The binder covers a largely helical, hydrophobic surface, dotted with polar side chains, on a bacterial mobilisation domain-containing protein from Campylobacterota.

Target sequence: MSDYQTKYKKEYNEKNKIVTIPLKNIYYEELKRRSLYYDLSVNTYAKNVITNFLNEDTTSLISPAKKEFISKYIQISRGIANNINQIAHKSNMDENIDINILIKSLQHYETEFKNFISKM

The starting minibinder has 65 residues and two helices: MKKKFRKIKKQMEEDYKNGIKALEKAVEKRGSPENKKALGIFKKLAALSRKISDELFAPLEKAEQ

The two are predicted to dock like this:
Amino acid sequence: MSDYQTKYKKEYNEKNKIVTIPLKNIYYEELKRRSLYYDLSVNTYAKNVITNFLNEDTTSLISPAKKEFISKYIQISRGIANNINQIAHKSNMDENIDINILIKSLQHYETEFKNFISKM
Amino acid sequence: MKKKFRKIKKQMEEDYKNGIKALEKAVEKRGSPENKKALGIFKKLAALSRKISDELFAPLEKAEQ
């Protein structure tokens, strides 16, 4: 594994804090029942519930593959729009080199987006 | 996170709209075949991006309404 990948993994697994919370039996049993449904430990399920509530979203329940797919789509889409805006803003789309490079990039991204759609 | 995705989607749509407007001005100023081709491809990308965005985020958007 490269030093970059090792550093990234280490930062992702940065130390966590443990919180101890007493729960009435009825709430513990419900957490236990729900955790079994998702094939998770009670602690992992409770962590996901708390994390989802604090982030005000459901992305913790989205598969890692789908999260990565969404993130890549956002990254590529914003990069394309920014590049187009910068080139057009100069209003001097001078020389075929800049325009041809742009066209090649746009064609590449068109292929990437069609691939994203086919895998959806 | 639903609100974050909605803001990101709106910003991306505005970026594409601004890019289309900028390329349309460049075609109006200099209507070279290359400028027209770039505009055509970018419009296709904007449409593909909208389709992907609508399909990925539609359940989240409907849940907020």

All structures and binding changes here are computed predictions, not laboratory measurements. Each design is built on the best one so far, called the baseline, and compared with it.

## Design 1

Q: Is Met1Asp/Gly19Phe predicted to raise, lower or preserve binding?

A: Lower it. In the baseline, Met1 lies against target Asp57 and Thr59, while Gly19 grazes target Ile84. The variant cannot be placed reliably, so charge repulsion at Asp57 and crowding near Ile84 are only possibilities.

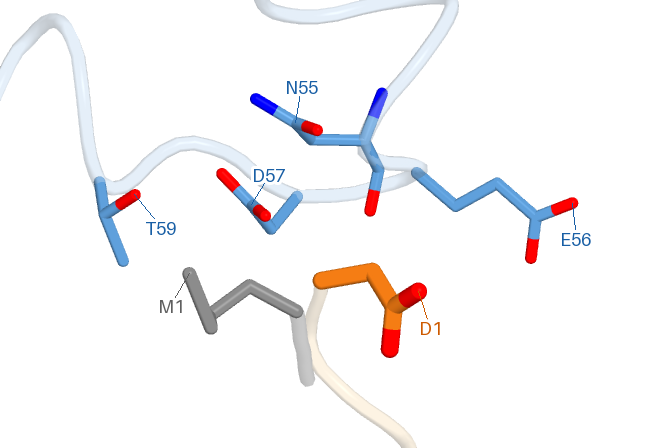
Met1Asp overlaid on the baseline pose near target Asp57 and Thr59, with the old side chain gray, the new orange and target residues blue. Here and below, any dashes link polar atoms that lie close in one sampled model; the description keeps to bonds found in a majority of the models.

## Design 2

Q: Weaker or stronger in prediction: the binder with Leu45Pro/Phe57His?

A: Much weaker, with no dependable pose. Leu45 normally nestles among target Leu106, Tyr109, Glu110 and Phe113, and Phe57 meets target Ile70. Proline probably disrupts the second helix, though the more polar histidine may contribute.

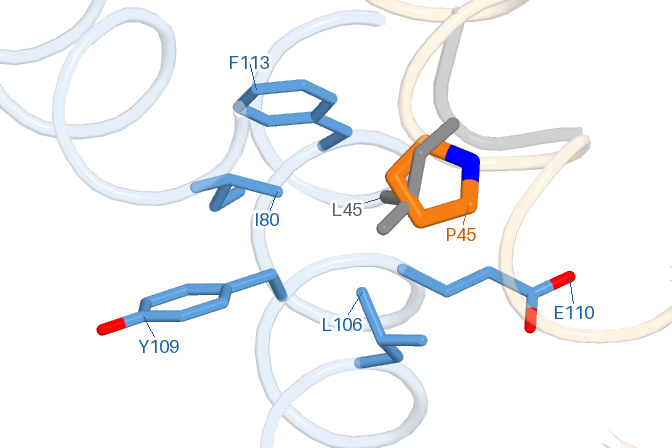
Leu45Pro overlaid on the baseline pose, with target Leu106, Tyr109 and Phe113.

## Design 3

Q: Does Phe5Tyr/Leu48Arg sacrifice predicted binding strength?

A: Yes, it does. Baseline Phe5 touches target Thr59 and Ile70, and Leu48 touches target Phe113. Both mutations add polarity where nonpolar packing may be preferred, but the new arrangement is uncertain.

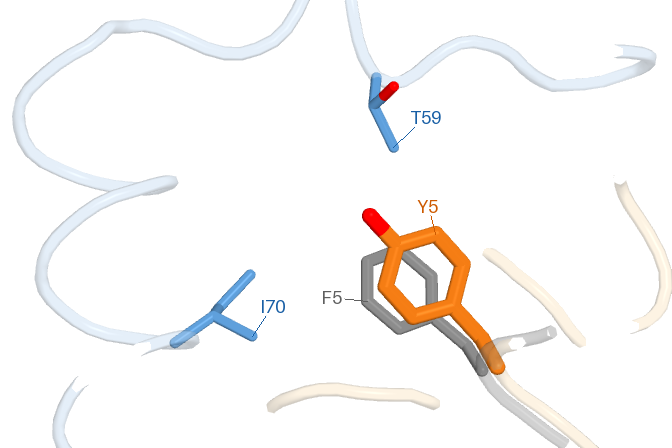
Phe5Tyr overlaid on the baseline pose, with target Thr59 and Ile70.

## Design 4

Q: In which direction does Ile41Lys push modelled binding?

A: Nowhere much, so the baseline stays. Position 41 trades target Leu106 and Gln107 for Ile103, and binder Lys51 leaves target Ile117. Lysine's long hydrocarbon stem may replace enough of isoleucine's packing.

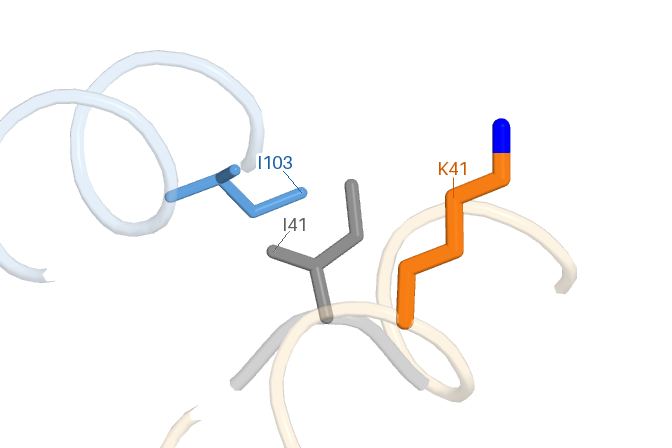
Ile41Lys beside target Ile103.

## Design 5

Q: Is Arg30Phe/Phe42Trp deleterious to predicted binding?

A: Yes, deleterious. Loop residue Arg30 has no lasting target contact, whereas Phe42 sits against target Ile80, Ile84 and Leu106. Tryptophan may be too bulky there, although paired mutations and an uncertain pose leave the cause open.

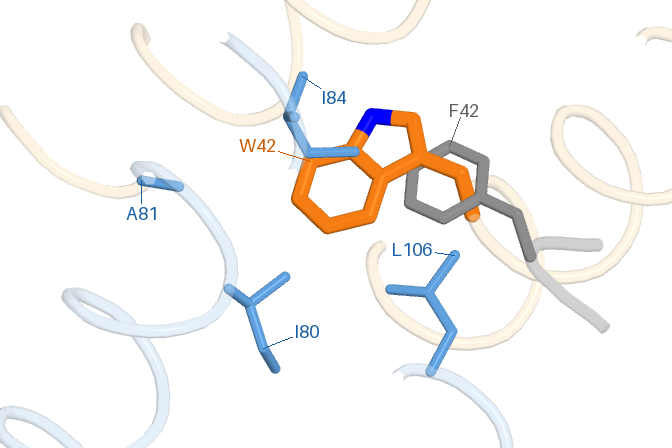
Phe42Trp with target Ile80, Ile84 and Leu106.

## Design 6

Q: Is Ile8Phe expected to raise, lower or preserve binding?

A: Raise it, making this the baseline. On the first helix, isoleucine touches only target Ile74, while phenylalanine also reaches Tyr73 and Ser77. The ring's broader coverage apparently outweighs losses elsewhere, including binder Tyr16's hydrogen bond to target Ser77.

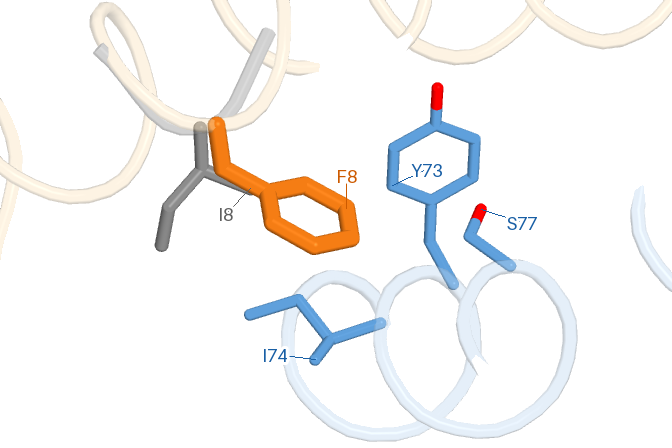
Ile8Phe with target Tyr73, Ile74 and Ser77.

## Design 7

Q: Weaker or stronger, as modelled: the binder with Asn18Arg?

A: Stronger, and the mutation is kept. Asparagine at this first-helix position has no regular target partner, but arginine hydrogen-bonds to target Asn85. Its greater length probably brings that polar group within reach.

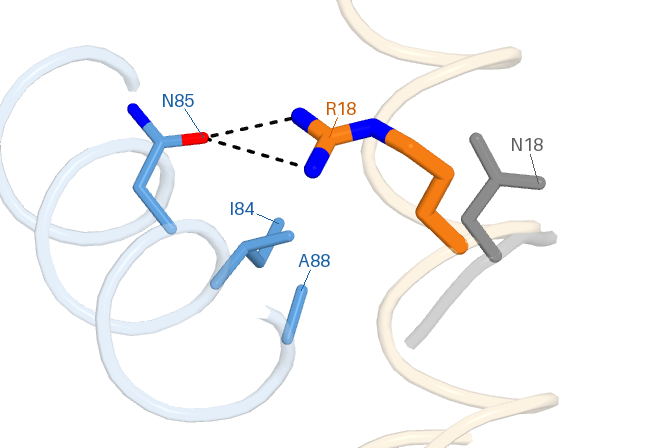
Asn18Arg with target Ile84, Asn85 and Ala88.

## Design 8

Q: Does Ile52Leu/Glu64Gln sacrifice computed binding strength?

A: Yes, a great deal. Leu52 retains target Tyr73, Phe113, Phe116 and Ile117 but loses Met120. Position 64 stays off the interface, suggesting that isoleucine's shape matters, although this small contact change hardly explains so large a drop.

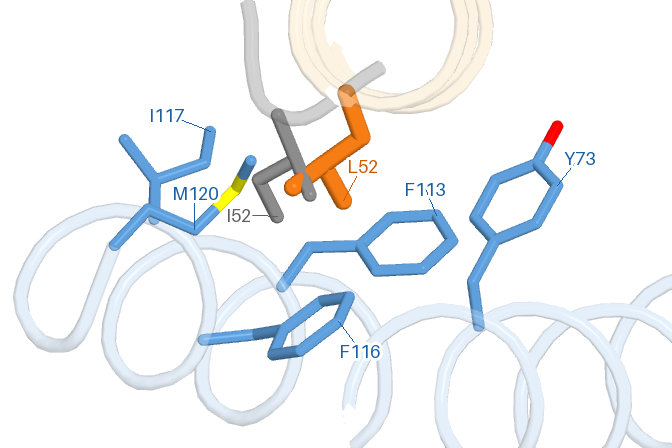
Ile52Leu with target Tyr73, Phe113, Phe116, Ile117 and Met120.

## Design 9

Q: In which direction does Tyr16Arg/Ile52Asn push predicted binding?

A: Sharply downward, leaving no trustworthy pose. Baseline Tyr16 rests on target Ile80 and Ile84, and Ile52 occupies the hydrophobic cluster around target Phe113. Charged or polar replacements probably suit these patches poorly, but their effects cannot be separated.

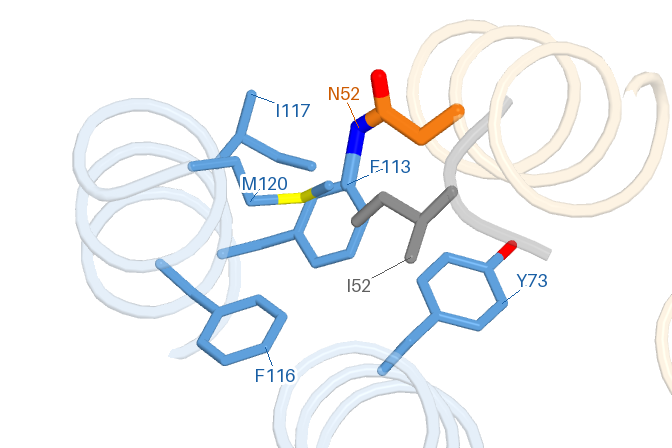
Ile52Asn with target Tyr73, Phe113 and Phe116.

## Design 10

Q: Is Leu56Ala deleterious to modelled binding?

A: Yes. On the second helix, Leu56 contacts target Lys66, Ile70, Tyr73, Phe116 and Met120. Alanine meets only target Phe69 and Met120, and the backbone hydrogen bond to Lys66 disappears. A methyl group likely leaves this space underfilled.

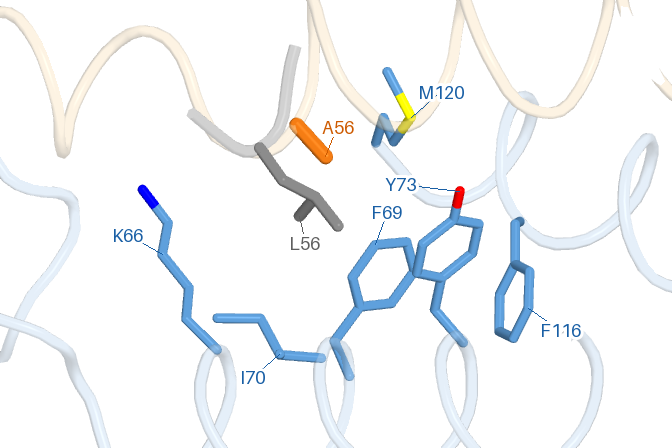
Leu56Ala with target Lys66, Phe69, Ile70 and Met120.

## Design 11

Q: Does Lys2Ser/Leu56Phe raise, lower or preserve predicted binding?

A: It raises it, and both mutations carry forward. Loop residue Lys2 only brushes target Ser60, whereas Ser2 makes backbone hydrogen bonds to target Asp57 and Thr59. Phe56 keeps target Phe116 and Met120 and exchanges leucine's other partners for Phe69. Aromatic packing, loop anchoring or both could be responsible.

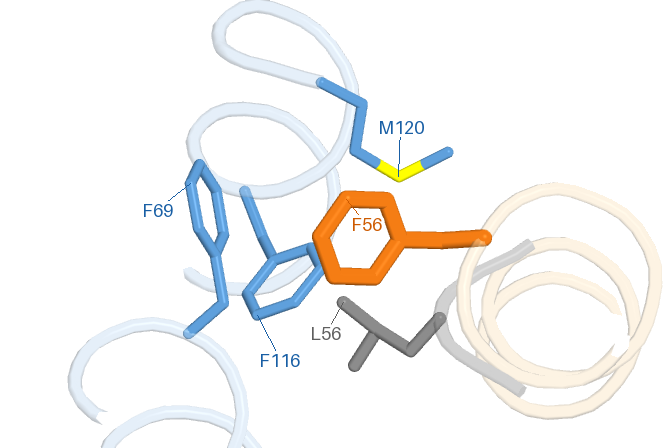
Leu56Phe with target Phe69, Phe116 and Met120.

## Design 12

Q: Weaker or stronger in prediction: the binder with Met12Arg/Phe57Ile?

A: Far weaker. Arg12 gains a hydrogen bond to target Tyr73 but gives up methionine's contact with Ala81. Ile57 loses the ring's hold on target Ile70, Tyr73 and Phe116. The new bond seemingly cannot repay the lost packing.

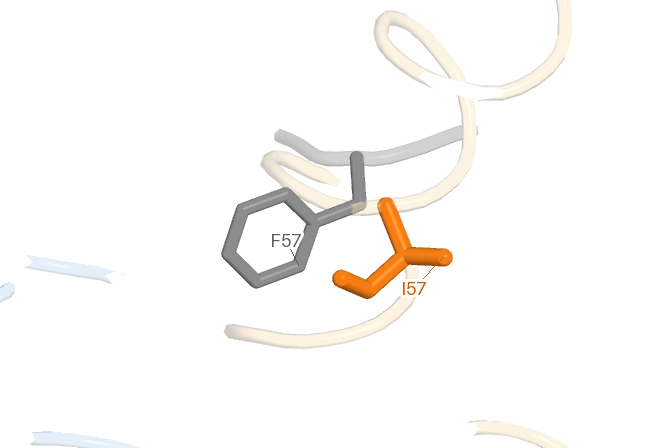
Phe57Ile, with no target residue near enough to draw.

## Design 13

Q: Does Phe56Gln sacrifice expected binding strength?

A: Yes, heavily. Glutamine hydrogen-bonds to target Lys66 and still touches Met120, but abandons Phe69 and Phe116. Together with the alanine result, this suggests that binder position 56 needs hydrophobic bulk.

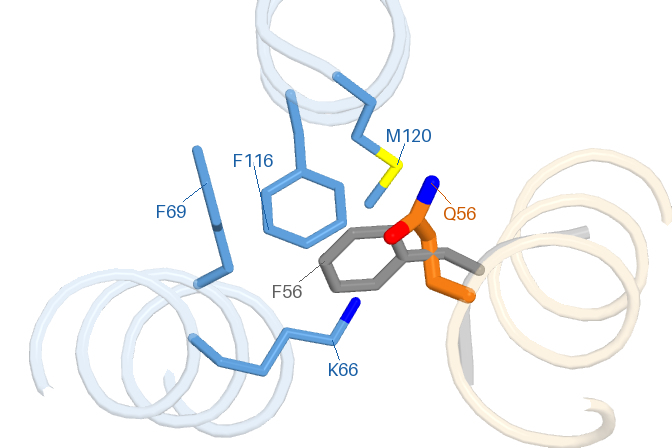
Phe56Gln with target Lys66, Phe69, Phe116 and Met120.

## Design 14

Q: In which direction does Phe5Tyr alone push computed binding?

A: Steeply downward. Phe5 now lies against target Ile70, Tyr73 and Ile74, while tyrosine keeps no consistent contact. Binder Phe8, Met12 and Phe57 also lose packing. The added hydroxyl may be costly to bury here.

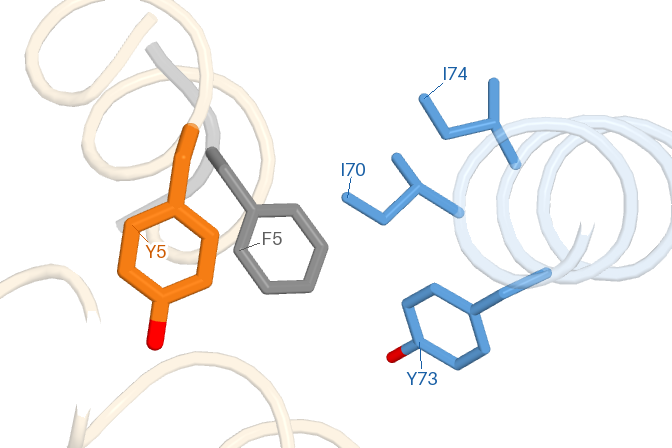
Phe5Tyr with target Ile70, Tyr73 and Ile74.

## Design 15

Q: Is Phe42Leu/Ser49Asp deleterious to predicted binding?

A: No, it is advantageous, and both second-helix mutations join the baseline. Leu42 keeps target Ile84 but releases Leu106. Asp49, like serine, hydrogen-bonds to target Tyr73, and now leans on that ring instead of Phe113. Binder Lys9 also gains a hydrogen bond to target Tyr73. This polar network may help, though neither mutation is tested alone.

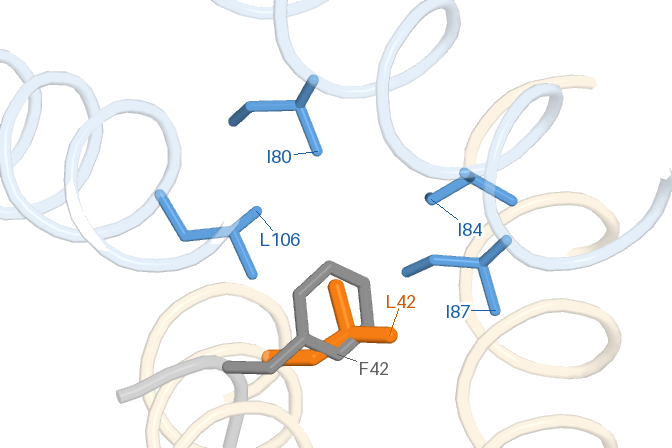
Phe42Leu with target Ile80, Ile84, Ile87 and Leu106.

## Design 16

Q: Does Phe8Leu/Leu48Met raise, lower or preserve modelled binding?

A: It roughly preserves it, so the baseline stays. Leu8 retains target Ile74 but loses Ser77 and Arg78. Met48 adds target Glu110 and Lys114 to the existing Phe113 and Ile117 contacts. Gains on one helix may offset losses on the other.

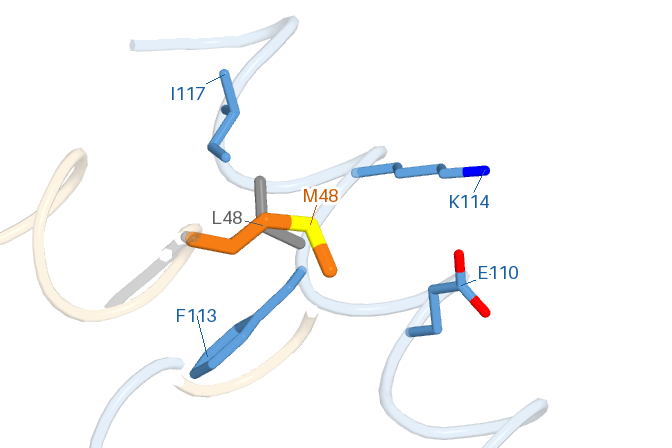
Leu48Met with target Glu110, Phe113, Lys114 and Ile117.

## What the target asks for

Design 15 is the best overall, with far better predicted binding than the start. It carries Lys2Ser/Ile8Phe/Asn18Arg/Phe42Leu/Ser49Asp/Leu56Phe.

Its sequence: MSKKFRKFKKQMEEDYKRGIKALEKAVEKRGSPENKKALGILKKLAALDRKISDEFFAPLEKAEQ

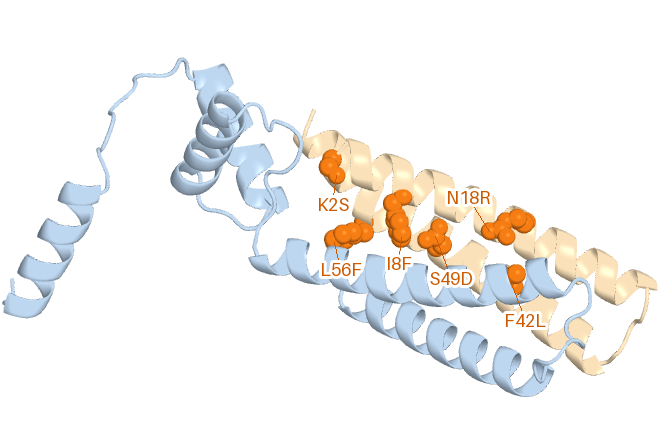
The final complex, with the target pale blue, the binder pale orange and side chains that differ from the start as orange spheres.

The predictions favor a hydrophobic face fitted around target Ile70, Tyr73, Ile74, Phe113, Phe116 and Met120. On the binder, that means phenylalanine at positions 5 and 56, and probably isoleucine at 52 and phenylalanine at 57. Phenylalanine beats isoleucine at 8, though leucine is tolerated alongside Met48. Binder Tyr16, Leu42 and Leu45 extend this face over target Ile80, Ile84 and Leu106, while position 41 accepts lysine.

Polar groups are favored where they complement the packing: binder Arg18 reaching target Asn85, and possibly binder Asp49 and Lys9 meeting target Tyr73. The predictions argue against a hydroxyl at binder position 5, a small or polar residue at 56, and trading hydrophobic contact for a hydrogen bond. With less certainty, because those mutations come in pairs, they also discourage proline at 45 and tryptophan at 42.